# Mutating a minibinder against 8-oxo-dGTP diphosphatase

How can a small helical protein grip a surface where charged side chains lie beside greasy ones? Covering hydrocarbon is usually favourable, but burying a charge without a partner is costly. This site on a gammaproteobacterial 8-oxo-dGTP diphosphatase poses both problems to an 83-residue minibinder.

Target: MIRLQVVAGILQKRTGEVLITERVDDGPFHGLWEFPGGKIRTDESIGDALARELFEEIGILPTATEHFIHLQHDYPDRQVEIDFFIVERWKNEPAGLEGQQMSWIDIAALDASMLLPANKPVIKALRQRYAGGAAGTNSYNPQQSGEINQP

Starting binder: MRRSAEEYRRSPAYEALRRKLAELLVGLGMSPEKAERLANSPRLKDIVDDVVIQFVRLEAGGAAISPENARLVEEIDELARRL

Modelled complex:
Amino acid sequence: MIRLQVVAGILQKRTGEVLITERVDDGPFHGLWEFPGGKIRTDESIGDALARELFEEIGILPTATEHFIHLQHDYPDRQVEIDFFIVERWKNEPAGLEGQQMSWIDIAALDASMLLPANKPVIKALRQRYAGGAAGTNSYNPQQSGEINQP
Amino acid sequence: MRRSAEEYRRSPAYEALRRKLAELLVGLGMSPEKAERLANSPRLKDIVDDVVIQFVRLEAGGAAISPENARLVEEIDELARRL
């Protein structure tokens, strides 16, 4: 079975905002917003792929990540898999190294029509995870992620 | 002997892929002119991967995907792998 594997990172600030980036490639989804990421290469671990894509696209080095959601579909001769990670800590300031715009956005605002509609399952999952209310709940809980939130 | 990129693109499988991709993109609301340009892209297989990836996300989110579009995506993916 041939596999097409994709990884994406959801960078989240301590204040709860998440990073989305605008697609600038001349493709069918030009100008729509998404979480940064890309295809996993042959003989590349998922962790290495996440680090490589985030470094190439936005210049950051993830240092604390948590697997968040796995999506897949089995076509007749190919499996397509997409894994999203919450990135809780990183080094360097994010920058649009491929010319893309970036935006830090509250999870509650993510259902805007300008996002790729395909991000809806991830946005729903983010809202459910942090659904303790928009008004300053403990929905952002690094202890439950299993990663150390300290420097 | 290596074939040129233009000769490769004219295979029956490649032409079928190009036509089905353009049909899908128009069906999703893209102008016929842009759909044709993307279907003729030298990065056609990357565009197919991108479309397939987005459909996985749409299905996972419970989006209403027409049976016609779902079938087109499967046919597009199958044709792309023959290339």

All structures and binding outcomes here are computed, not measured. Each trial mutates the baseline, the best binder so far.

## Trial 1: D to R at position 49

Binder D49 touches target L4 and forms salt bridges with target K39 and R78. Does arginine improve or worsen binding?

Result: It greatly worsens predicted binding, leaving no reliable pose. A positive charge between two positive neighbours probably turns attraction into repulsion.

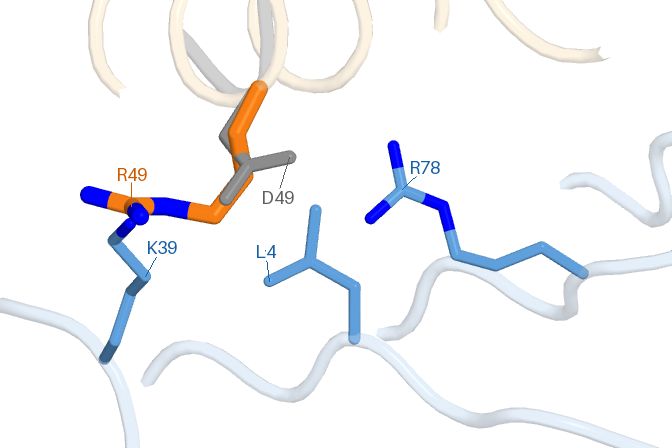
D to R at position 49, overlaid on the baseline pose near target L4, K39 and R78, with the old side chain gray, the new orange and target residues blue. Each close-up shows one of several predicted models, with close polar atoms joined by dashes; the text counts only contacts that most of the models share.

## Trial 2: V to Y at position 51, E to R at position 59

Binder V51 rests against target F29, while binder E59 hydrogen-bonds to target H73. Is complex formation favoured or disfavoured by these mutations?

Result: Strongly disfavoured in the model, which finds no convincing arrangement. Tyrosine may crowd the contact, or arginine may disrupt the hydrogen bond.

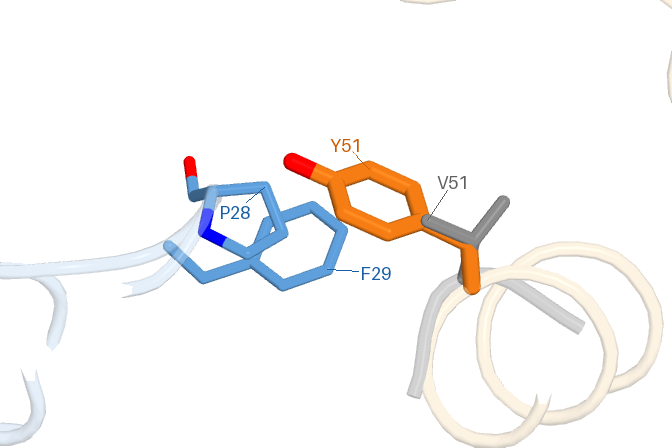
V to Y at position 51, overlaid near target P28 and F29.

## Trial 3: D to F at position 49

Binder D49 has a greasy neighbour, target L4, besides its two charged partners. Can I order phenylalanine without worrying about losing binding?

Result: No, predicted binding drops sharply and the pose is uncertain. Any hydrophobic gain apparently cannot replace the salt bridges.

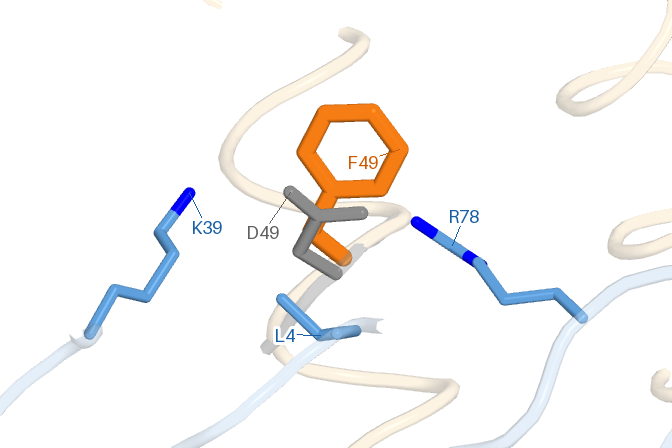
D to F at position 49, overlaid near target L4, K39 and R78.

## Trial 4: D to S at position 49, I to M at position 53

Binder D49 pairs with target K39 and R78, and binder I53 nestles against target L4, V6 and I82. What is the effect on binding?

Result: Negative, by a large predicted margin, with no dependable pose. Losing the charge could explain this, so methionine's own effect stays unknown.

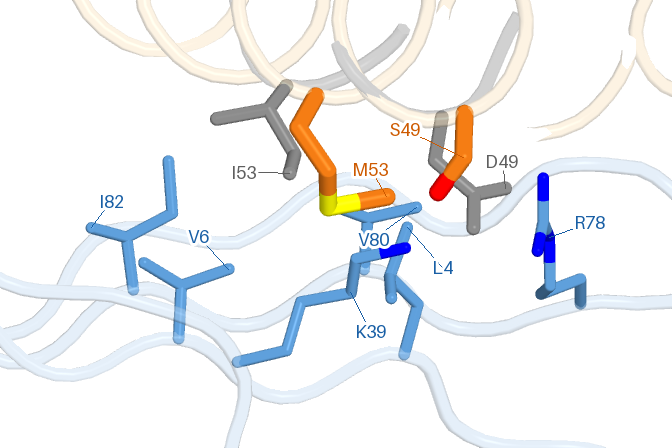
D to S at position 49 and I to M at position 53, overlaid near target L4, V6, K39, R78 and I82.

## Trial 5: V to K at position 51, V to Y at position 56

Binder V51 meets target F29, and binder V56 contacts target L71, Q72, H73, V80 and I82. Could these mutations tighten the hold?

Result: No, a much looser hold is predicted, without a settled pose. Either a charge against the aromatic ring or bulk in an enclosed spot could be responsible.

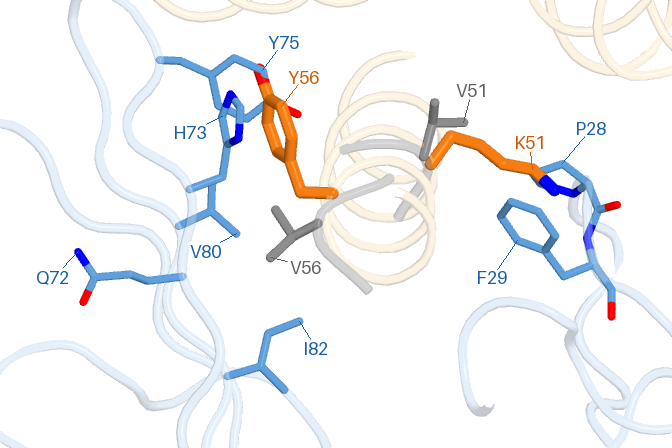
V to K at position 51 and V to Y at position 56, overlaid near target F29, H73, V80 and I82.

## Trial 6: Q to L at position 54

Binder Q54 also lies against target F29. Is binding lower or higher with leucine?

Result: Far lower in the prediction, with no trustworthy pose. Leucine would seem to suit an aromatic neighbour, so the contacts do not explain this.

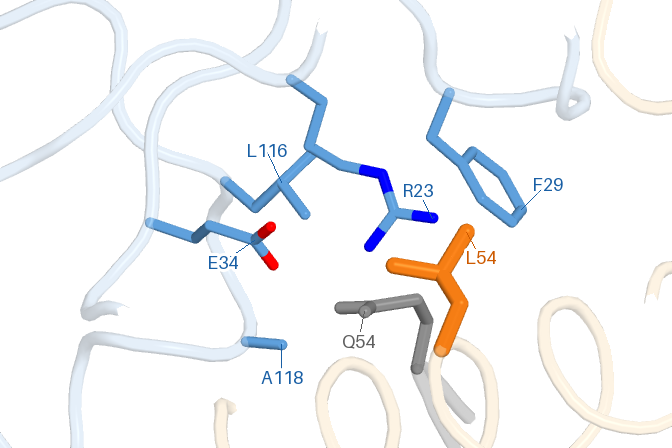
Q to L at position 54, near target R23, F29, E34, L116 and A118.

## Trial 7: D to G at position 50, E to A at position 74

Binder D50 forms a salt bridge with target R23, touches target F29 and sits near the like-charged target D25. Binder E74 touches target Y75. Does trimming both improve or worsen binding?

Result: Predicted binding worsens greatly, and no clear pose emerges. Glycine removes the bridge and may destabilise the helix, though alanine could contribute.

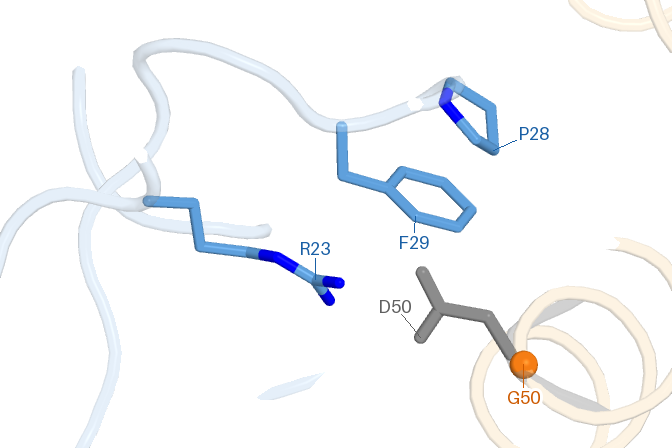
D to G at position 50, overlaid near target R23, P28 and F29.

## Trial 8: L to F at position 44, V to K at position 51

Binder L44 has no persistent target contact, whereas binder V51 leans on target F29. Do these mutations favour the complex?

Result: It is heavily disfavoured in the model, with no reliable placement. Lysine, shared with trial 5, is the likelier cause but is never tested alone.

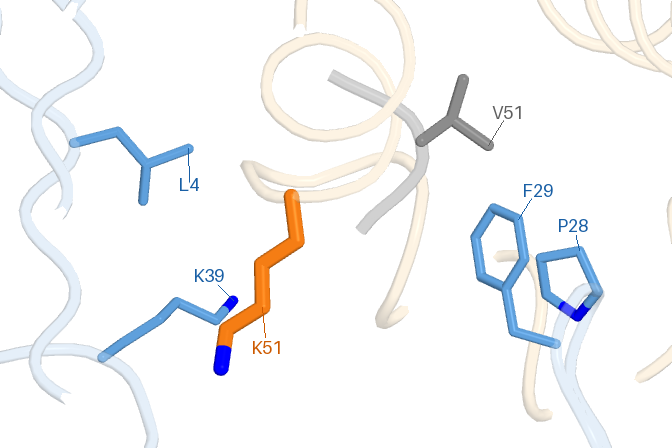
V to K at position 51, overlaid near target L4, P28, F29 and K39.

## Trial 9: V to Q at position 51

Binder V51 offers target F29 a compact hydrocarbon surface. Can I order uncharged glutamine and keep binding?

Result: No, binding is expected to fall steeply, and the pose is unresolved. Tyrosine, lysine and glutamine are all longer and more polar than valine, suggesting this spot prefers something small and greasy.

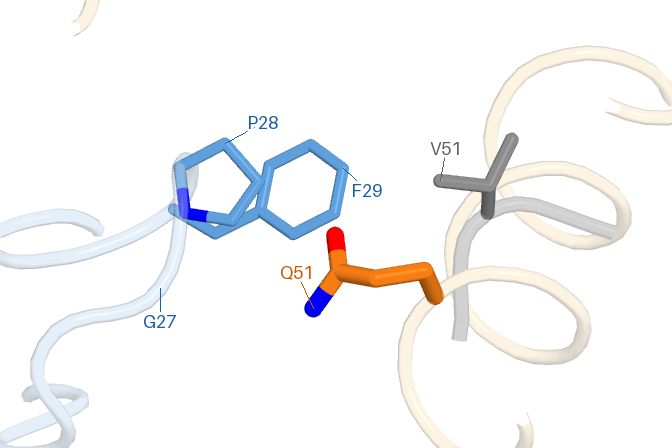
V to Q at position 51, near target G27, P28 and F29.

## Trial 10: R to M at position 81

Binder R81, in helix 5, touches target D77 and forms a salt bridge with it. What is methionine's effect?

Result: Positive in the prediction, and this becomes the baseline. M81 contacts target I2, D77 and R78, while binder D77 gains packing against target R78. A flexible, neutral chain probably suits this patch by covering hydrocarbon without repelling the target's arginine.

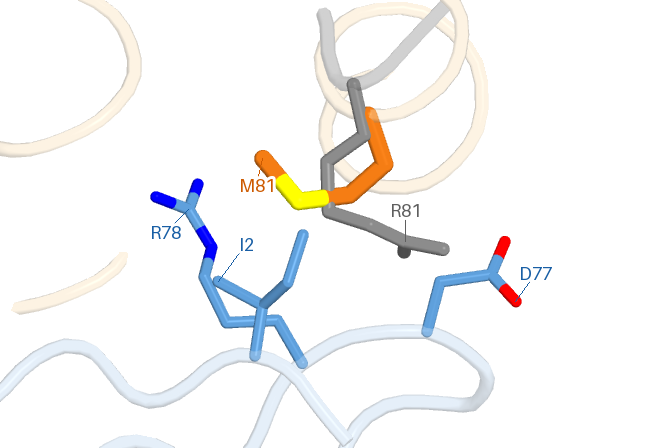
R to M at position 81, near target I2, D77 and R78.

## Trial 11: V to Y at position 56, M to R at position 81

Binder V56 sits among target L71, Q72, H73, V80 and I82, and binder M81 covers target I2, D77 and R78. Could these mutations strengthen the grip?

Result: No, the modelled grip is far looser. Y56 instead meets target Y75, R78 and V80, and binder D46 loses its bridge to target K39. R81 regains its bridge but approaches the positive target R78. Undoing trial 10 probably hurts, and tyrosine may displace helix 4.

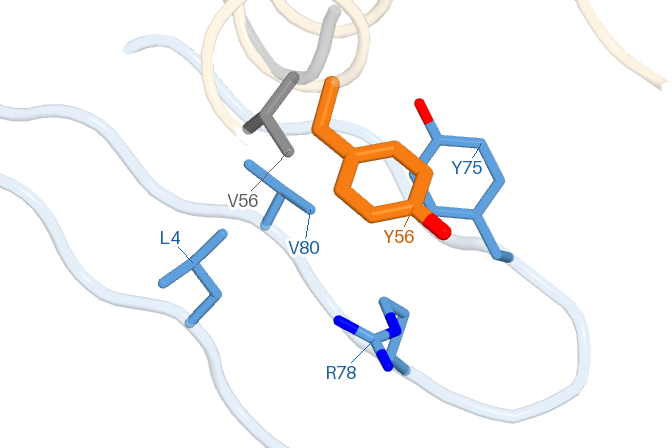
V to Y at position 56 near target L4, Y75, R78 and V80, with the old binder overlaid on the new pose.

## Trial 12: V to Y at position 48

Binder V48 only grazes target R78. Is binding lower or higher with tyrosine?

Result: Lower, the model predicts. Y48 does reach target R78, but binder M81 loses that contact and binder K45 brings a positive charge close. The added packing seems to cost more than it returns.

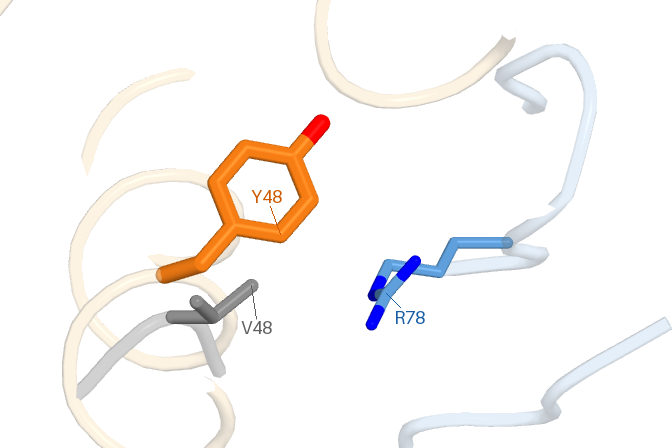
V to Y at position 48, beside target R78.

## Trial 13: V to I at position 48

Isoleucine adds one carbon to binder V48, at the fringe of target R78. Does that improve or worsen binding?

Result: It worsens predicted binding. I48 still hardly reaches the arginine, while binder M81 again loses it and the bridge from binder D46 to target K39 disappears. Extra bulk here may unsettle neighbouring contacts.

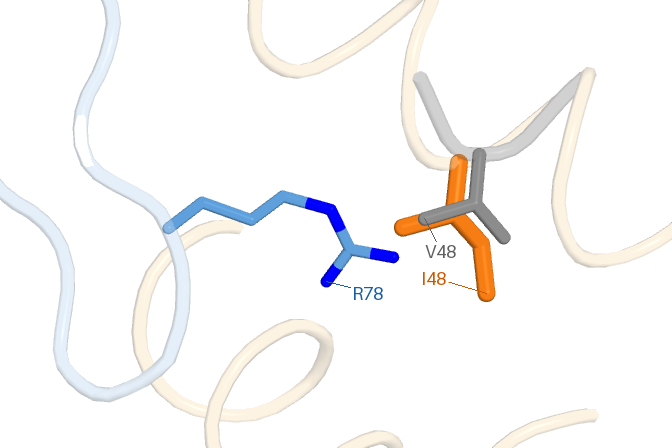
V to I at position 48, beside target R78.

## Trial 14: E to L at position 59, D to L at position 77

Binder E59 touches and hydrogen-bonds to target H73. Binder D77 contacts target Y75 and R78, forming a salt bridge with the latter. Do two leucines favour the complex?

Result: They disfavour it in the model, so the trial 10 baseline stays. Both keep the packing but lose the polar bonds, and binder M81 slips off target R78. Either mutation could be responsible.

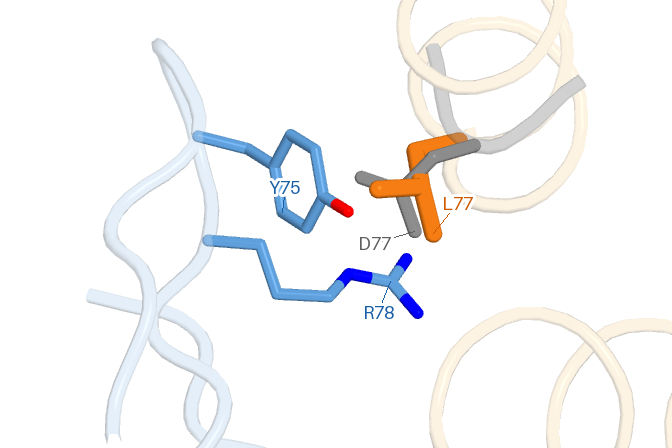
D to L at position 77, near target Y75 and R78.

## Trial 15: D to N at position 49

Binder D49 touches target L4 and bridges target K39 and R78. Can I order the similarly shaped asparagine without losing binding?

Result: No, predicted binding falls drastically, with no credible pose. Asparagine keeps the size but drops the charge, the best evidence that charge matters here.

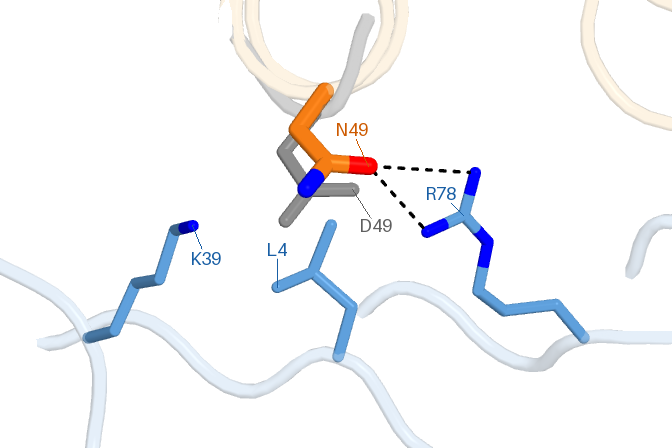
D to N at position 49, near target L4, K39 and R78.

## Trial 16: R to M at position 57, E to R at position 78

Binder R57 lies against target L71, I82 and A118, and binder E78 is near the like-charged target D77. What is the effect?

Result: Positive, with a large predicted gain, and both mutations enter the baseline. M57 keeps those contacts and adds target F84 and N119, while binder R78 only brushes target D77. Methionine probably suits the greasy pocket better than a charge does, though relieving the repulsion may also help.

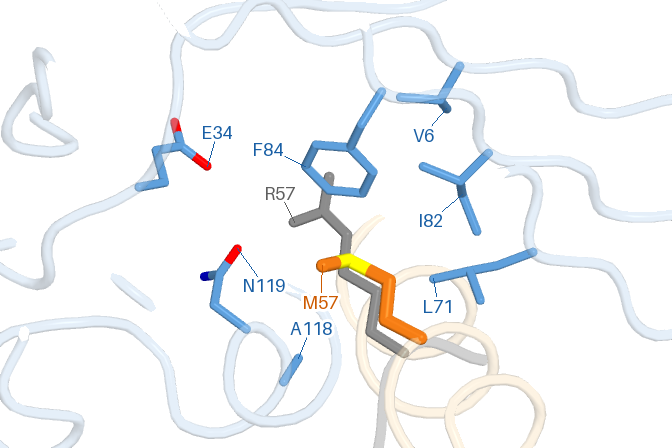
R to M at position 57, near target L71, I82, F84, A118 and N119.

## Trial 17: V to A at position 56, R to F at position 78

Binder V56 now contacts target Q72, H73, Y75, V80 and I82, while binder R78 skims target D77. Could these mutations tighten the hold?

Result: Yes, a tighter hold is predicted, and both are kept. A56 touches only target V80, and F78 scarcely meets target D77. Binder R82 gains a bridge to target D77, while binder E59 trades its hydrogen bond to target H73 for packing. Alanine may let the helix settle, but neither mutation is isolated.

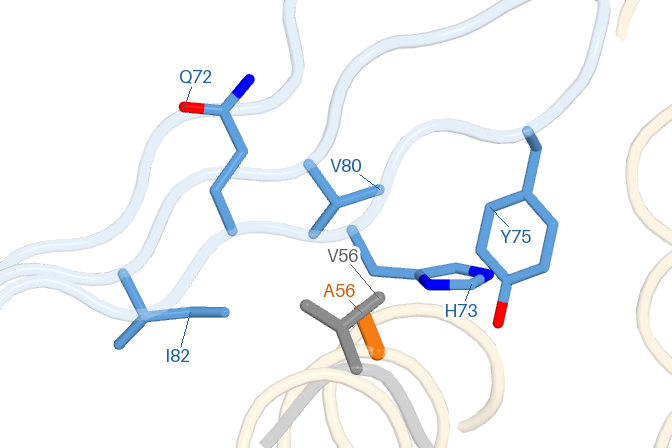
V to A at position 56, near target Q72, H73, Y75, V80 and I82.

## What does this target want from a binder?

The best design comes from trial 17 and carries A56, M57, F78 and M81. It has a confidently modelled interface and far better predicted binding than the start.

Final binder: MRRSAEEYRRSPAYEALRRKLAELLVGLGMSPEKAERLANSPRLKDIVDDVVIQFAMLEAGGAAISPENARLVEEIDFLAMRL

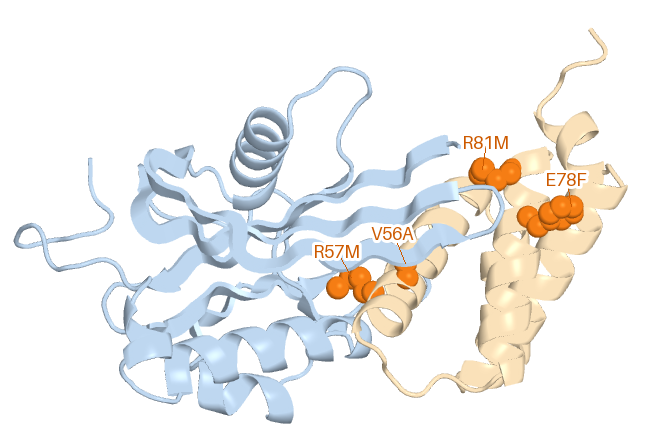
The final complex, with the target pale blue, the binder pale orange and side chains that differ from the start as orange spheres.

The predictions favour an interface centred on helix 4, with aspartate at binder position 49 facing target K39 and R78. They also favour keeping binder V51 and Q54 against target F29. Binder D50, paired with target R23, and binder I53, against target L4 and V6, look worth keeping, although each is mutated only in combination.

In the best models, a small residue occupies binder position 56 and methionine at 57 reaches target L71, I82 and F84. On helix 5, binder D77 bridges target R78, and methionine at 81 covers target I2 and R78.

The predictions discourage removing the charge at binder position 49, enlarging 48, placing long polar residues at 51, or putting leucine at 54. With less certainty, they also discourage tyrosine at 56 and arginine at 57.